# Replacing antibody residues against a DUF1844 protein

The target is a DUF1844 domain-containing protein from Flammeovirga.

Target sequence: MDENMIAMQFANAINTTEDENQIAAMMQSAFAMLQGMNLPEENVKGIASKVAEFLVTVEVEEGSQPEKNKAKAVETLKLLIGA

Starting antibody Fv, with heavy (HC) and light (LC) chains each numbered sequentially: VH: QVQLVQSGAEVKKPGSSVKVSCKASGGRLRKLIIGWVRQAPGQGLEWVGSVAPRYDILNYARKFQGRVTITADKSSNIAYMELTSLRFEDTAVYYCARLAPGYDRSDPSRRYLVLDVWGQGTTVTVSS VL: QSALTQPPSASGSPGQSVTISCTGTYNDGGDRNLVSWYQQHAGKVPKLMIFEDDLRPSGVPDRFSGSKSGNTASLTVSGLQAEDEADYYCSSDIRLFKPGVFGGGTKLTVL

In silico complex, binder last:
């Protein structure tokens, strides 16, 4: 399982979502699927950390839909990581 | 050209607290990631912690957990590091620095950070 | 958490090459350390010299080179000059949610 590829797929899905209010549910569903694949908790947290790193380090236009999506996603990711 | 300017030297008694400031210019603090590094006299560099102010993401070195608080005031463009319950061994120069993102040439999905712009340092002396 | 080990000192004469090593445990779960190197002259602030194992920031002379093989990174200073006398620190790559780790430092003396 390539955690970097999974994280990049998550980041892309977050960036292309049309309504930031869908982000929390989408991420909860995606991470529940990972847990159903019996991934260890540390690997799930590792994927969450990589998604957050990608989102935080890539610049987006202020006020854009990707910026709103990113803000919602980072809130969820911080809880998953325990940060 | 981002620049980081820190507050002046402090002399503190054991058991007190110090709050060091780090003002950014040439860039908005909300777009930066700020790391804190200290260096005791004659010793090496030691990681203290970091803040990504846009998302309130904090990362503290385990040694300082419970005694350090790193904050950022995006409106004044100033980041802070506060260290409480000071001990003699906390005597050091405290640096703030920008954590600049890079990507791995062999794996573009990977992000890392490097300390590329440093403040001038703030000497904190803990003495009775 | 990984520890980075450097020799406490190194020395060379002007014109020679000196290599400083940085050894640490890494590579669990598929992540690898990318190493950075910092130079610090006495009484001065540190300066980034090498990042991503072997890349130089703009303004760093090409006589400073980095490499990595297995668990050991190396900083090589060729054509040694008096101004290269400084402390040198390696660092693992810093991640947003993982604390930074510095090596203990190497004092380079130019004889």
């Amino acid at each position: 399982m390539d955690e970097n590829m999974i994280a990049m797929q998550f980041a892309n899905a977050i960036n292309t979502t049309e309504d930031e209010n869908q982000i929390a549910a989408m991420m909860q569903s995606a991470f529940a699927m990972l847990q159903g694949m019996n991934l260890p908790e540390e690997n799930v947290k590792g994927i969450a950390s990589k998604v957050a790193e990608f989102l935080v380090t890539v610049e987006v236009e202020e006020g854009s839909q990707p910026e709103k999506n990113k803000a919602k996603a980072v809130e969820t990711l911080k809880l998953l990581i325990g940060a | 050209q981002v620049q980081l300017v820190q507050s002046g030297a402090e002399v503190k008694k054991p058991g007190s607290s110090v709050k060091v400031s780090c003002k950014a210019s040439g860039g908005r603090l909300r777009k930066l990631i700020i790391g804190w590094v200290r260096q005791a006299p004659g010793q090496g560099l030691e990681w203290v912690g970091s803040v990504a102010p846009r998302y309130d993401i904090l990362n503290y070195a385990r040694k300082f957990q419970g005694r350090v608080t790193i904050t950022a005031d995006k409106s004044s463009n100033i980041a802070y590091m506060e260290l409480t319950s000071l001990r003699f061994e906390d005597t050091a120069v405290y640096y703030c620095a920008r954590l600049a993102p890079g990507y791995d040439r062999s794996d573009p999905s990977r992000r890392y950070l490097v300390l590329d712009v440093w403040g001038q340092g703030t000497t904190v002396t803990v003495s009775s | 958490q990984s520890a980075l080990t450097q020799p406490p000192s190194a020395s060379g004469s002007p014109g020679q090459s000196v290599t400083i090593s940085c050894t640490g445990t890494y590579n669990d779960g598929g992540d690898r350390n990318l190493v950075s190197w910092y130079q610090q002259h006495a009484g001065k602030v540190p300066k980034l010299m090498i990042f991503e194992d072997d890349l130089r920031p703009s303004g760093v002379p090409d006589r400073f080179s980095g490499s990595k093989s297995g668990n050991t990174a190396s900083l090589t200073v060729s054509g040694l000059q008096a101004e290269d006398e400084a402390d040198y620190y390696c660092s693992s790559d810093i991640r947003l949610f993982k604390p930074g780790v510095f090596g203990g430092g190497t004092k380079l003396t130019v004889l």

Every structure here is a computer model, and every effect on binding is predicted from those models, not measured.

## Round 1

The replacements are HC Y55K and S109L with LC R95Y and F97N. HC Y55 packs against target V56, K70 and V74, and HC S109 against target N4 and M8. LC R95 forms a salt bridge with target E53, while LC F97 rests on target S49, A52, I81 and A83.

The set is predicted to be strongly deleterious. No reliable pose emerges, plausibly because two aromatic anchors and a charge pair disappear together.

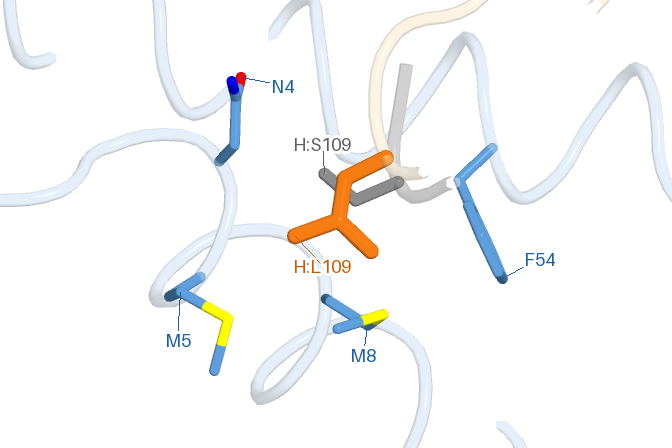
HC S109L, overlaid on the earlier pose near target N4, M8 and F54, with the old side chain gray, the new one orange and target residues blue. The close-ups each come from a single predicted structure, whose polar contacts are dashed; some don't hold up in repeat predictions, and the text doesn't count them.

## Round 2

LC R95K, L96G and F97V alter consecutive CDR-L3 residues. Lying between the two just described, L96 packs against target E53 and V56 and makes a backbone hydrogen bond with E53.

A strongly deleterious effect is predicted, again without a dependable pose. Lysine preserves the charge, but the smaller side chains probably sacrifice packing, and glycine may loosen the loop.

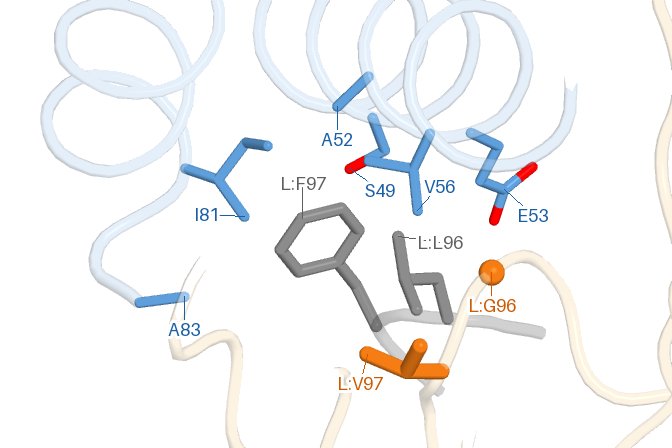
LC F97V and L96G, overlaid on the earlier pose beside target A52, E53, V56 and I81.

## Round 3

HC R30H, Y55V and D107S join LC F97I. Besides the two aromatics, this replaces HC R30, which pairs with target E62 and E67, and HC D107, which hydrogen bonds to target N4.

These changes are predicted to be strongly deleterious. The pose shifts, HC H30 and S107 lack stable contacts, and HC R28 and R54 lose their salt bridges. HC V55 now meets target A52 and V56, and LC I97 target K45 and S49. The smaller side chains seem unable to span the patches the rings covered.

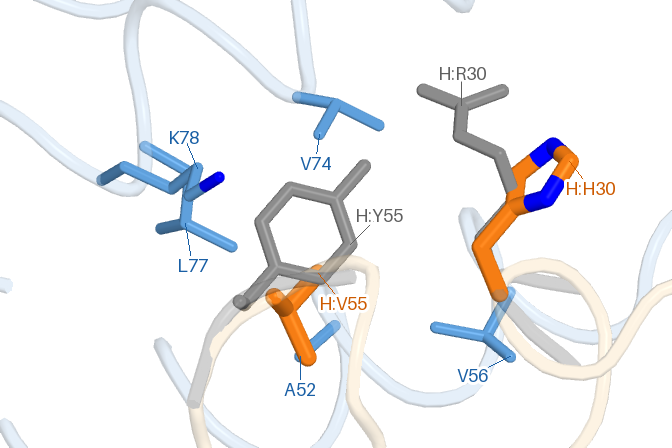
HC Y55V and R30H near target A52, V56 and V74, with the old binder overlaid on the new pose.

## Round 4

Next come HC L29I and R54E with LC G30R and N33E. Of the old residues, only HC R54, in CDR-H2, steadily engages the target, through packing and a salt bridge with E67.

The combination is predicted to be beneficial and becomes the running best. In a shifted pose, LC R30 packs against target N43, HC Y55 hydrogen bonds to target K70, and LC F97 reaches target E53. HC I29 and LC E33 make no lasting contact. HC E54 sits near the like-charged target E67, so gains elsewhere may outweigh a local repulsion.

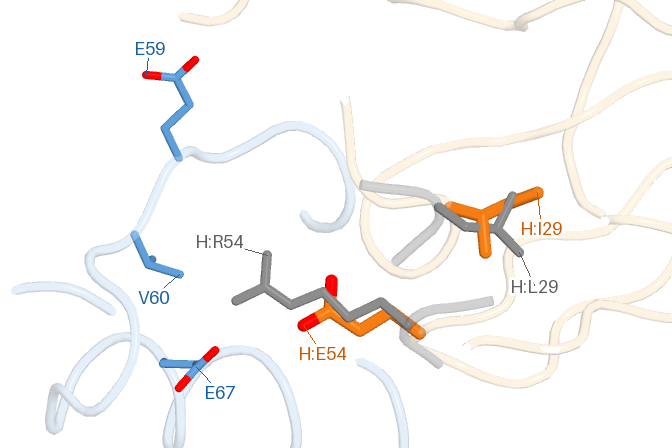
HC R54E and L29I, shown with target E59, V60 and E67.

## Round 5

HC E54R and Y103R accompany LC R30D and D93N. HC E54 lies near target E67 and LC R30 touches target N43; the other two have no stable contacts.

This set is predicted to be deleterious. HC R54 recovers the salt bridge but approaches the positive target K70, against which HC Y55 stops packing. LC D30 lands near the negative target E3. Either repulsion could contribute, and position 54 faces a like charge whichever sign it carries.

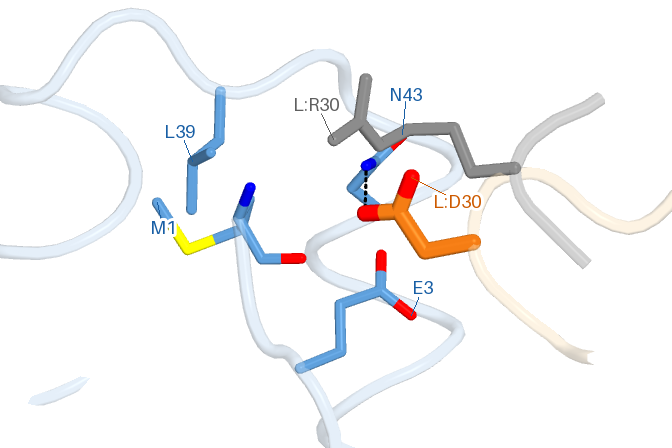
LC R30D, shown with target E3, L39 and N43.

## Round 6

HC Y103R, S106R and R111L in CDR-H3 are paired with LC I94V. Only HC R111 has a steady partner, target F54.

The prediction is deleterious. HC L111 packs against target E53 and T57 instead of F54, HC R106 merely grazes the target, and the others stay unengaged. Losing F54 may matter, though the contacts offer no clear explanation.

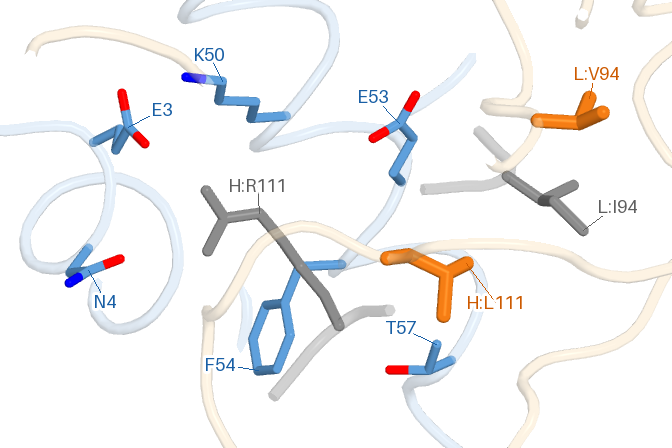
HC R111L and LC I94V, shown with target E53, F54 and T57.

## Round 7

HC R111I and L113Y replace the arginine resting on target F54 and a leucine without steady contact.

Predicted to be beneficial, the pair becomes the running best. HC I111 packs against target E53, F54 and T57 together, while HC Y113 brushes target E53 and V56. HC Y103 gains a hydrogen bond to target T57, and HC D107 one to target N4. A compact, branched hydrophobe probably suits this helical surface, although the tyrosine may share the credit.

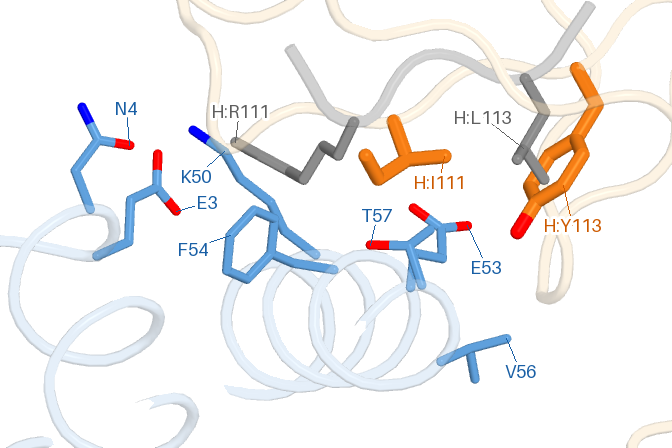
HC R111I and L113Y, shown with target E53, F54, V56 and T57.

## Round 8

HC S109K is combined with LC R95Y. The serine hydrogen bonds to target N4 and packs against N4 and F54; the arginine pairs with target E53.

Together they are predicted to be strongly deleterious. HC K109 adds packing on target M8 but loses the hydrogen bond, as does HC Y103 at target T57. LC Y95 still touches target E53 but cannot balance its charge, a likely cost.

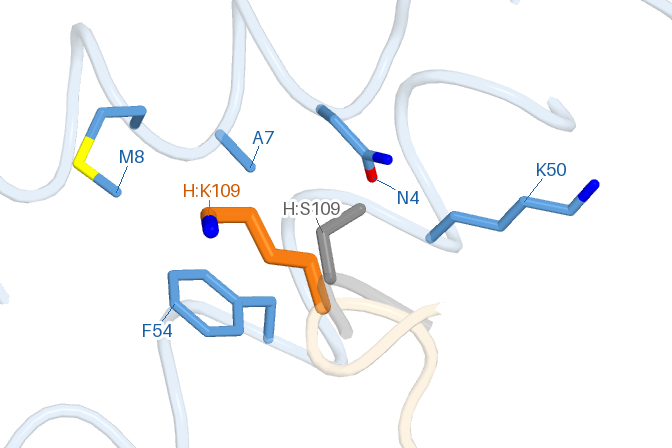
HC S109K, shown with target N4, M8 and F54.

## Round 9

HC Y113L comes with LC D31N and D93Q. The tyrosine lightly touches target E53 and V56, and neither aspartate has a stable contact in the running best.

The predicted effect is strongly deleterious. Of the new residues, only LC N31 even grazes the target, at E3. Despite some gains elsewhere, HC R30 loses target E67, HC Y55 loses target A71, and HC Y103 loses its hydrogen bond. The replaced residues may support loop shapes more than they grip the target.

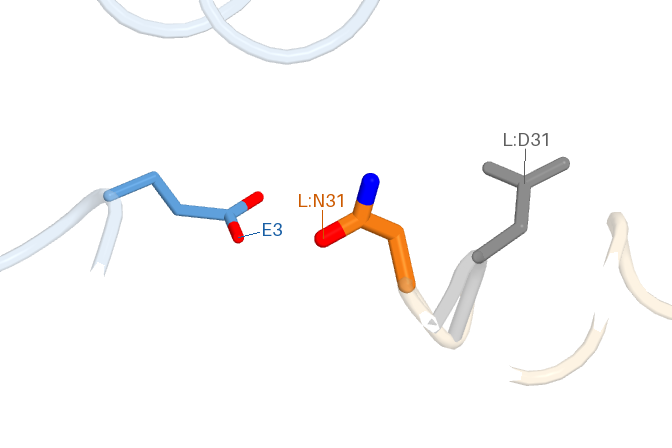
LC D31N near target E3, with the old binder overlaid on the new pose.

## Round 10

This round makes HC I57L and Y113N with LC L96N and F97A. HC I57 packs against target K78, HC Y113 brushes target E53 and V56, and LC L96 holds E53. LC F97 covers a patch including target A52, K78 and I81.

The variant is predicted to be strongly deleterious and adopts a different pose. LC A97 has no stable contact, LC N96 moves to target N43, and HC L57 adds target A52 and E53. Stripping hydrophobic bulk from CDR-L3 probably unseats it.

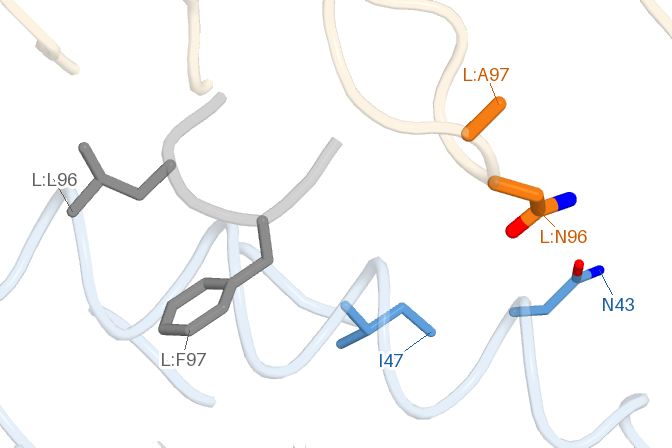
LC F97A and L96N near target N43 and I47, with the old binder overlaid on the new pose.

## Round 11

HC Y103R is tried with LC I94V and G100A. The tyrosine packs against and hydrogen bonds to target T57; neither LC residue steadily touches the target.

This trio is predicted to be beneficial and is carried forward as the running best. HC R103 keeps the hydrogen bond without the packing, and the LC positions remain unengaged, so contacts do not explain the gain. Alanine might stiffen CDR-L3. HC Y103R and LC I94V both appeared in deleterious sets earlier, which shows how little a group's outcome says about each member.

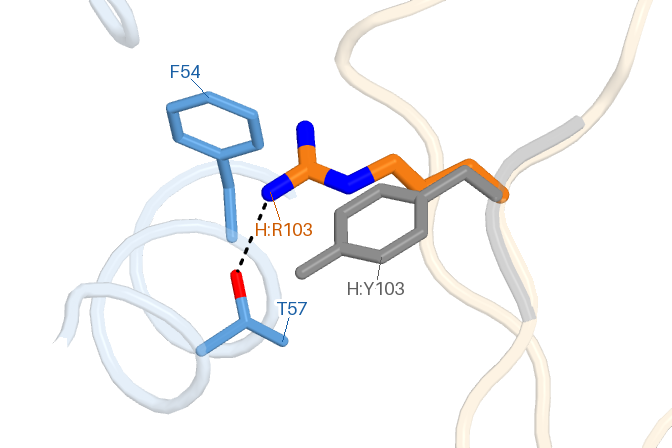
HC Y103R, shown with target F54 and T57.

## Round 12

HC I111F and Y113R accompany LC R95K and F97I. All four old residues touch target E53, with HC I111 also covering target F54 and T57, and LC F97 reaching target A52, K78 and I81.

Here the prediction is strongly deleterious. HC R113 gains a salt bridge to target E53, but LC K95 makes none. HC F111 loses target F54, LC I97 loses target A52, E53 and K78, and HC D107 loses its salt bridge with target K50. Preserving charge or hydrophobicity appears insufficient when shape changes.

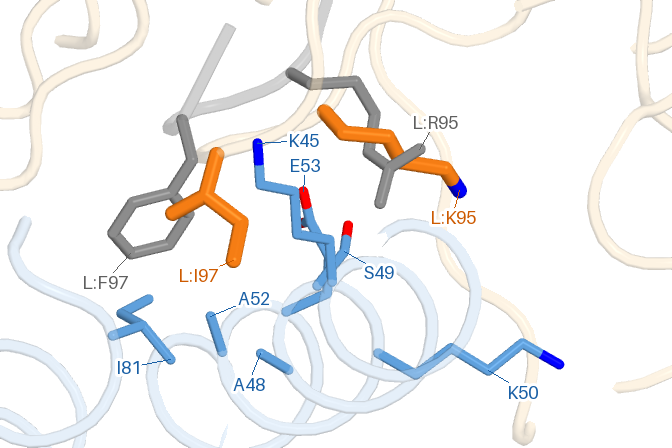
LC F97I and R95K, shown with target A48, S49, E53 and I81.

## Round 13

HC S109W and I111L replace the serine at target N4 and F54 and the isoleucine at target E53, F54 and T57.

The pair is predicted to be deleterious. HC L111 retains those partners and adds a backbone hydrogen bond with target K50. HC W109 spreads over target E3, N4, I47 and K50, giving up F54 and the N4 hydrogen bond. The ring may be too bulky here, though its effect is not isolated.

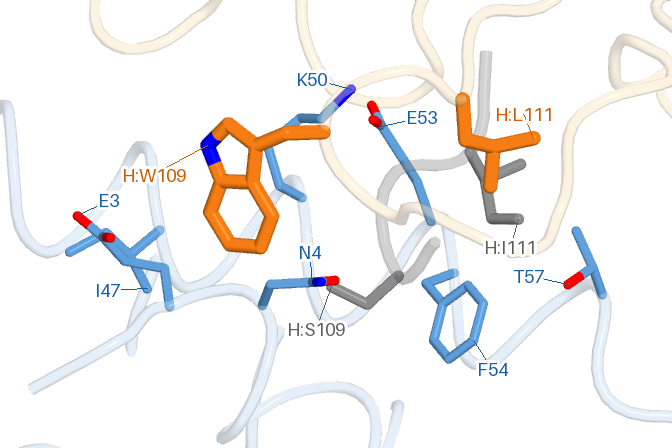
HC S109W and I111L near target N4, K50 and F54, with the old binder overlaid on the new pose.

## Round 14

HC S109A removes the hydroxyl from the serine bonded to target N4, while HC Y113W enlarges the ring that skims target E53 and V56.

The result is predicted to be neutral, leaving the running best unchanged. HC A109 still packs against target N4, and HC W113 settles on target V56 and T57. Small size may matter more than hydrogen bonding at 109, or the tryptophan may offset a loss.

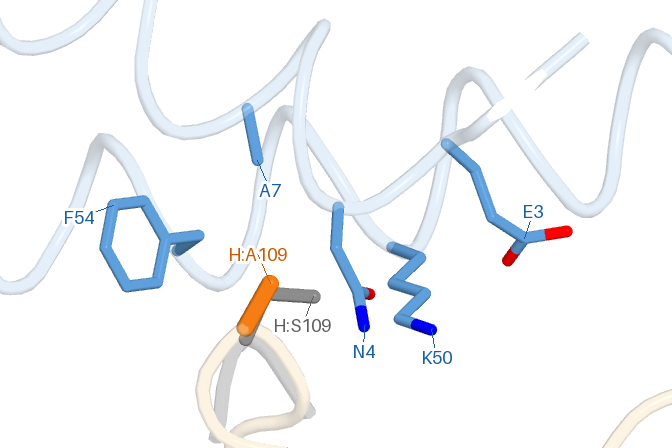
HC S109A, shown with target N4, K50 and F54.

## Round 15

HC K31R and P108R are combined with LC F97P. HC K31 only grazes target E62, as HC P108 does target N4 and F54, whereas LC F97 packs broadly between target S49 and I81.

These replacements are predicted to be strongly deleterious. The antibody takes a different pose in which none of the new residues holds a contact. Losing the ring is a likely cause, and removing or introducing proline could also reshape either loop.

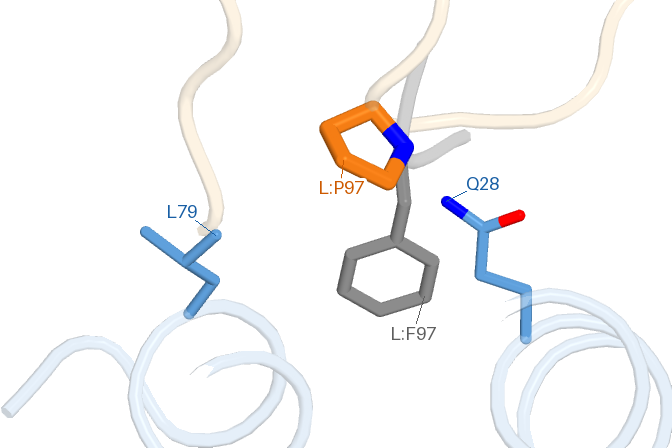
LC F97P with target Q28 and L79, with the old binder overlaid on the new pose.

## Round 16

HC I57W and S109E change the residues lying against target K78 and target N4 and F54, respectively.

A strongly deleterious outcome is predicted, with no trustworthy pose. Both side chains grow, so crowding is plausible, and glutamate could bring negative charge near target E3.

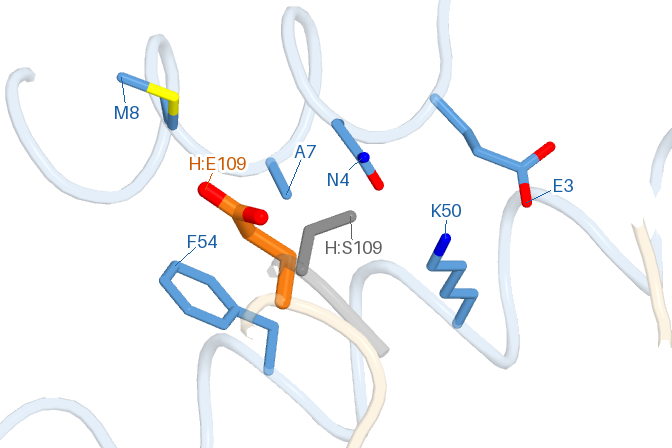
HC S109E, shown with target E3, N4, K50 and F54.

## Round 17

HC R28K and Y113D join LC R95Y and L96Y. HC R28 forms a salt bridge with target E62, and the other three all touch target E53.

The set is predicted to be strongly deleterious, and no pose is convincing. Target E53 would lose its positive partner and might face an aspartate, while the new tyrosines could crowd CDR-L3.

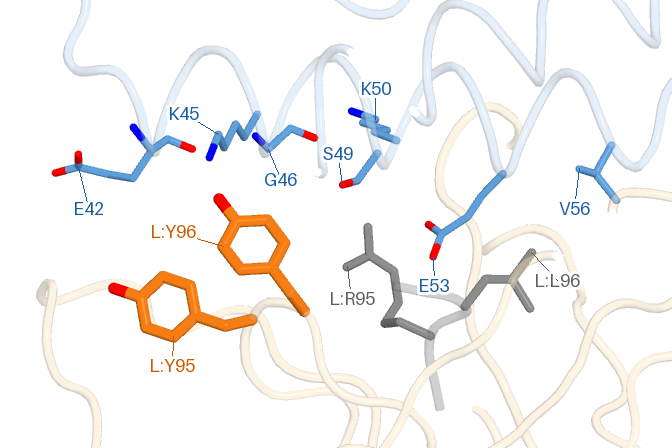
LC L96Y and R95Y, overlaid on the earlier pose near target S49, K50, E53 and V56.

## What this target wants

The overall best is the round 11 design: VH: QVQLVQSGAEVKKPGSSVKVSCKASGGRIRKLIIGWVRQAPGQGLEWVGSVAPEYDILNYARKFQGRVTITADKSSNIAYMELTSLRFEDTAVYYCARLAPGRDRSDPSRIYYVLDVWGQGTTVTVSS VL: QSALTQPPSASGSPGQSVTISCTGTYNDGRDRELVSWYQQHAGKVPKLMIFEDDLRPSGVPDRFSGSKSGNTASLTVSGLQAEDEADYYCSSDVRLFKPAVFGGGTKLTVL

It carries HC L29I, R54E, Y103R, R111I and L113Y with LC G30R, N33E, I94V and G100A. Its interface is modelled with confidence, and it is predicted to bind far better than the start.

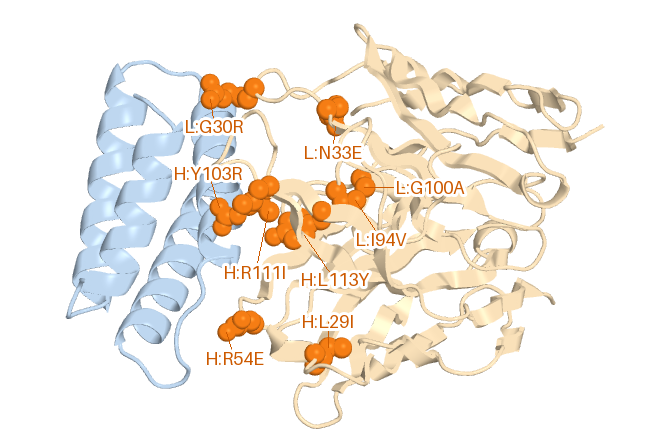
The final complex, with the target pale blue, the binder pale orange and side chains that differ from the start as orange spheres.

Because replacements always came in groups, preferences at single positions remain inferences. The predictions favor keeping two aromatic anchors: HC Y55 against target V56, K70, A71 and V74, and LC F97 against target S49, A52, E53, K78 and I81. They also favor LC R95 and L96 at target E53, and HC I57 at target K78. Every set altering any of these is predicted to be strongly deleterious.

In CDR-H3, the models prefer isoleucine at HC 111 over target E53, F54 and T57, a small residue at HC 109 beside target N4, an aromatic at HC 113, and a hydrogen bond from HC 103 to target T57. Complementary charges complete the interface: HC R28 and R30 at target E62, HC R30 also at E67, LC R30 at target E3, and HC D107 at target K50.

The predictions argue against shrinking the anchors, enlarging HC 109, placing an acid near target E3, or trusting a single added salt bridge to make up for lost packing.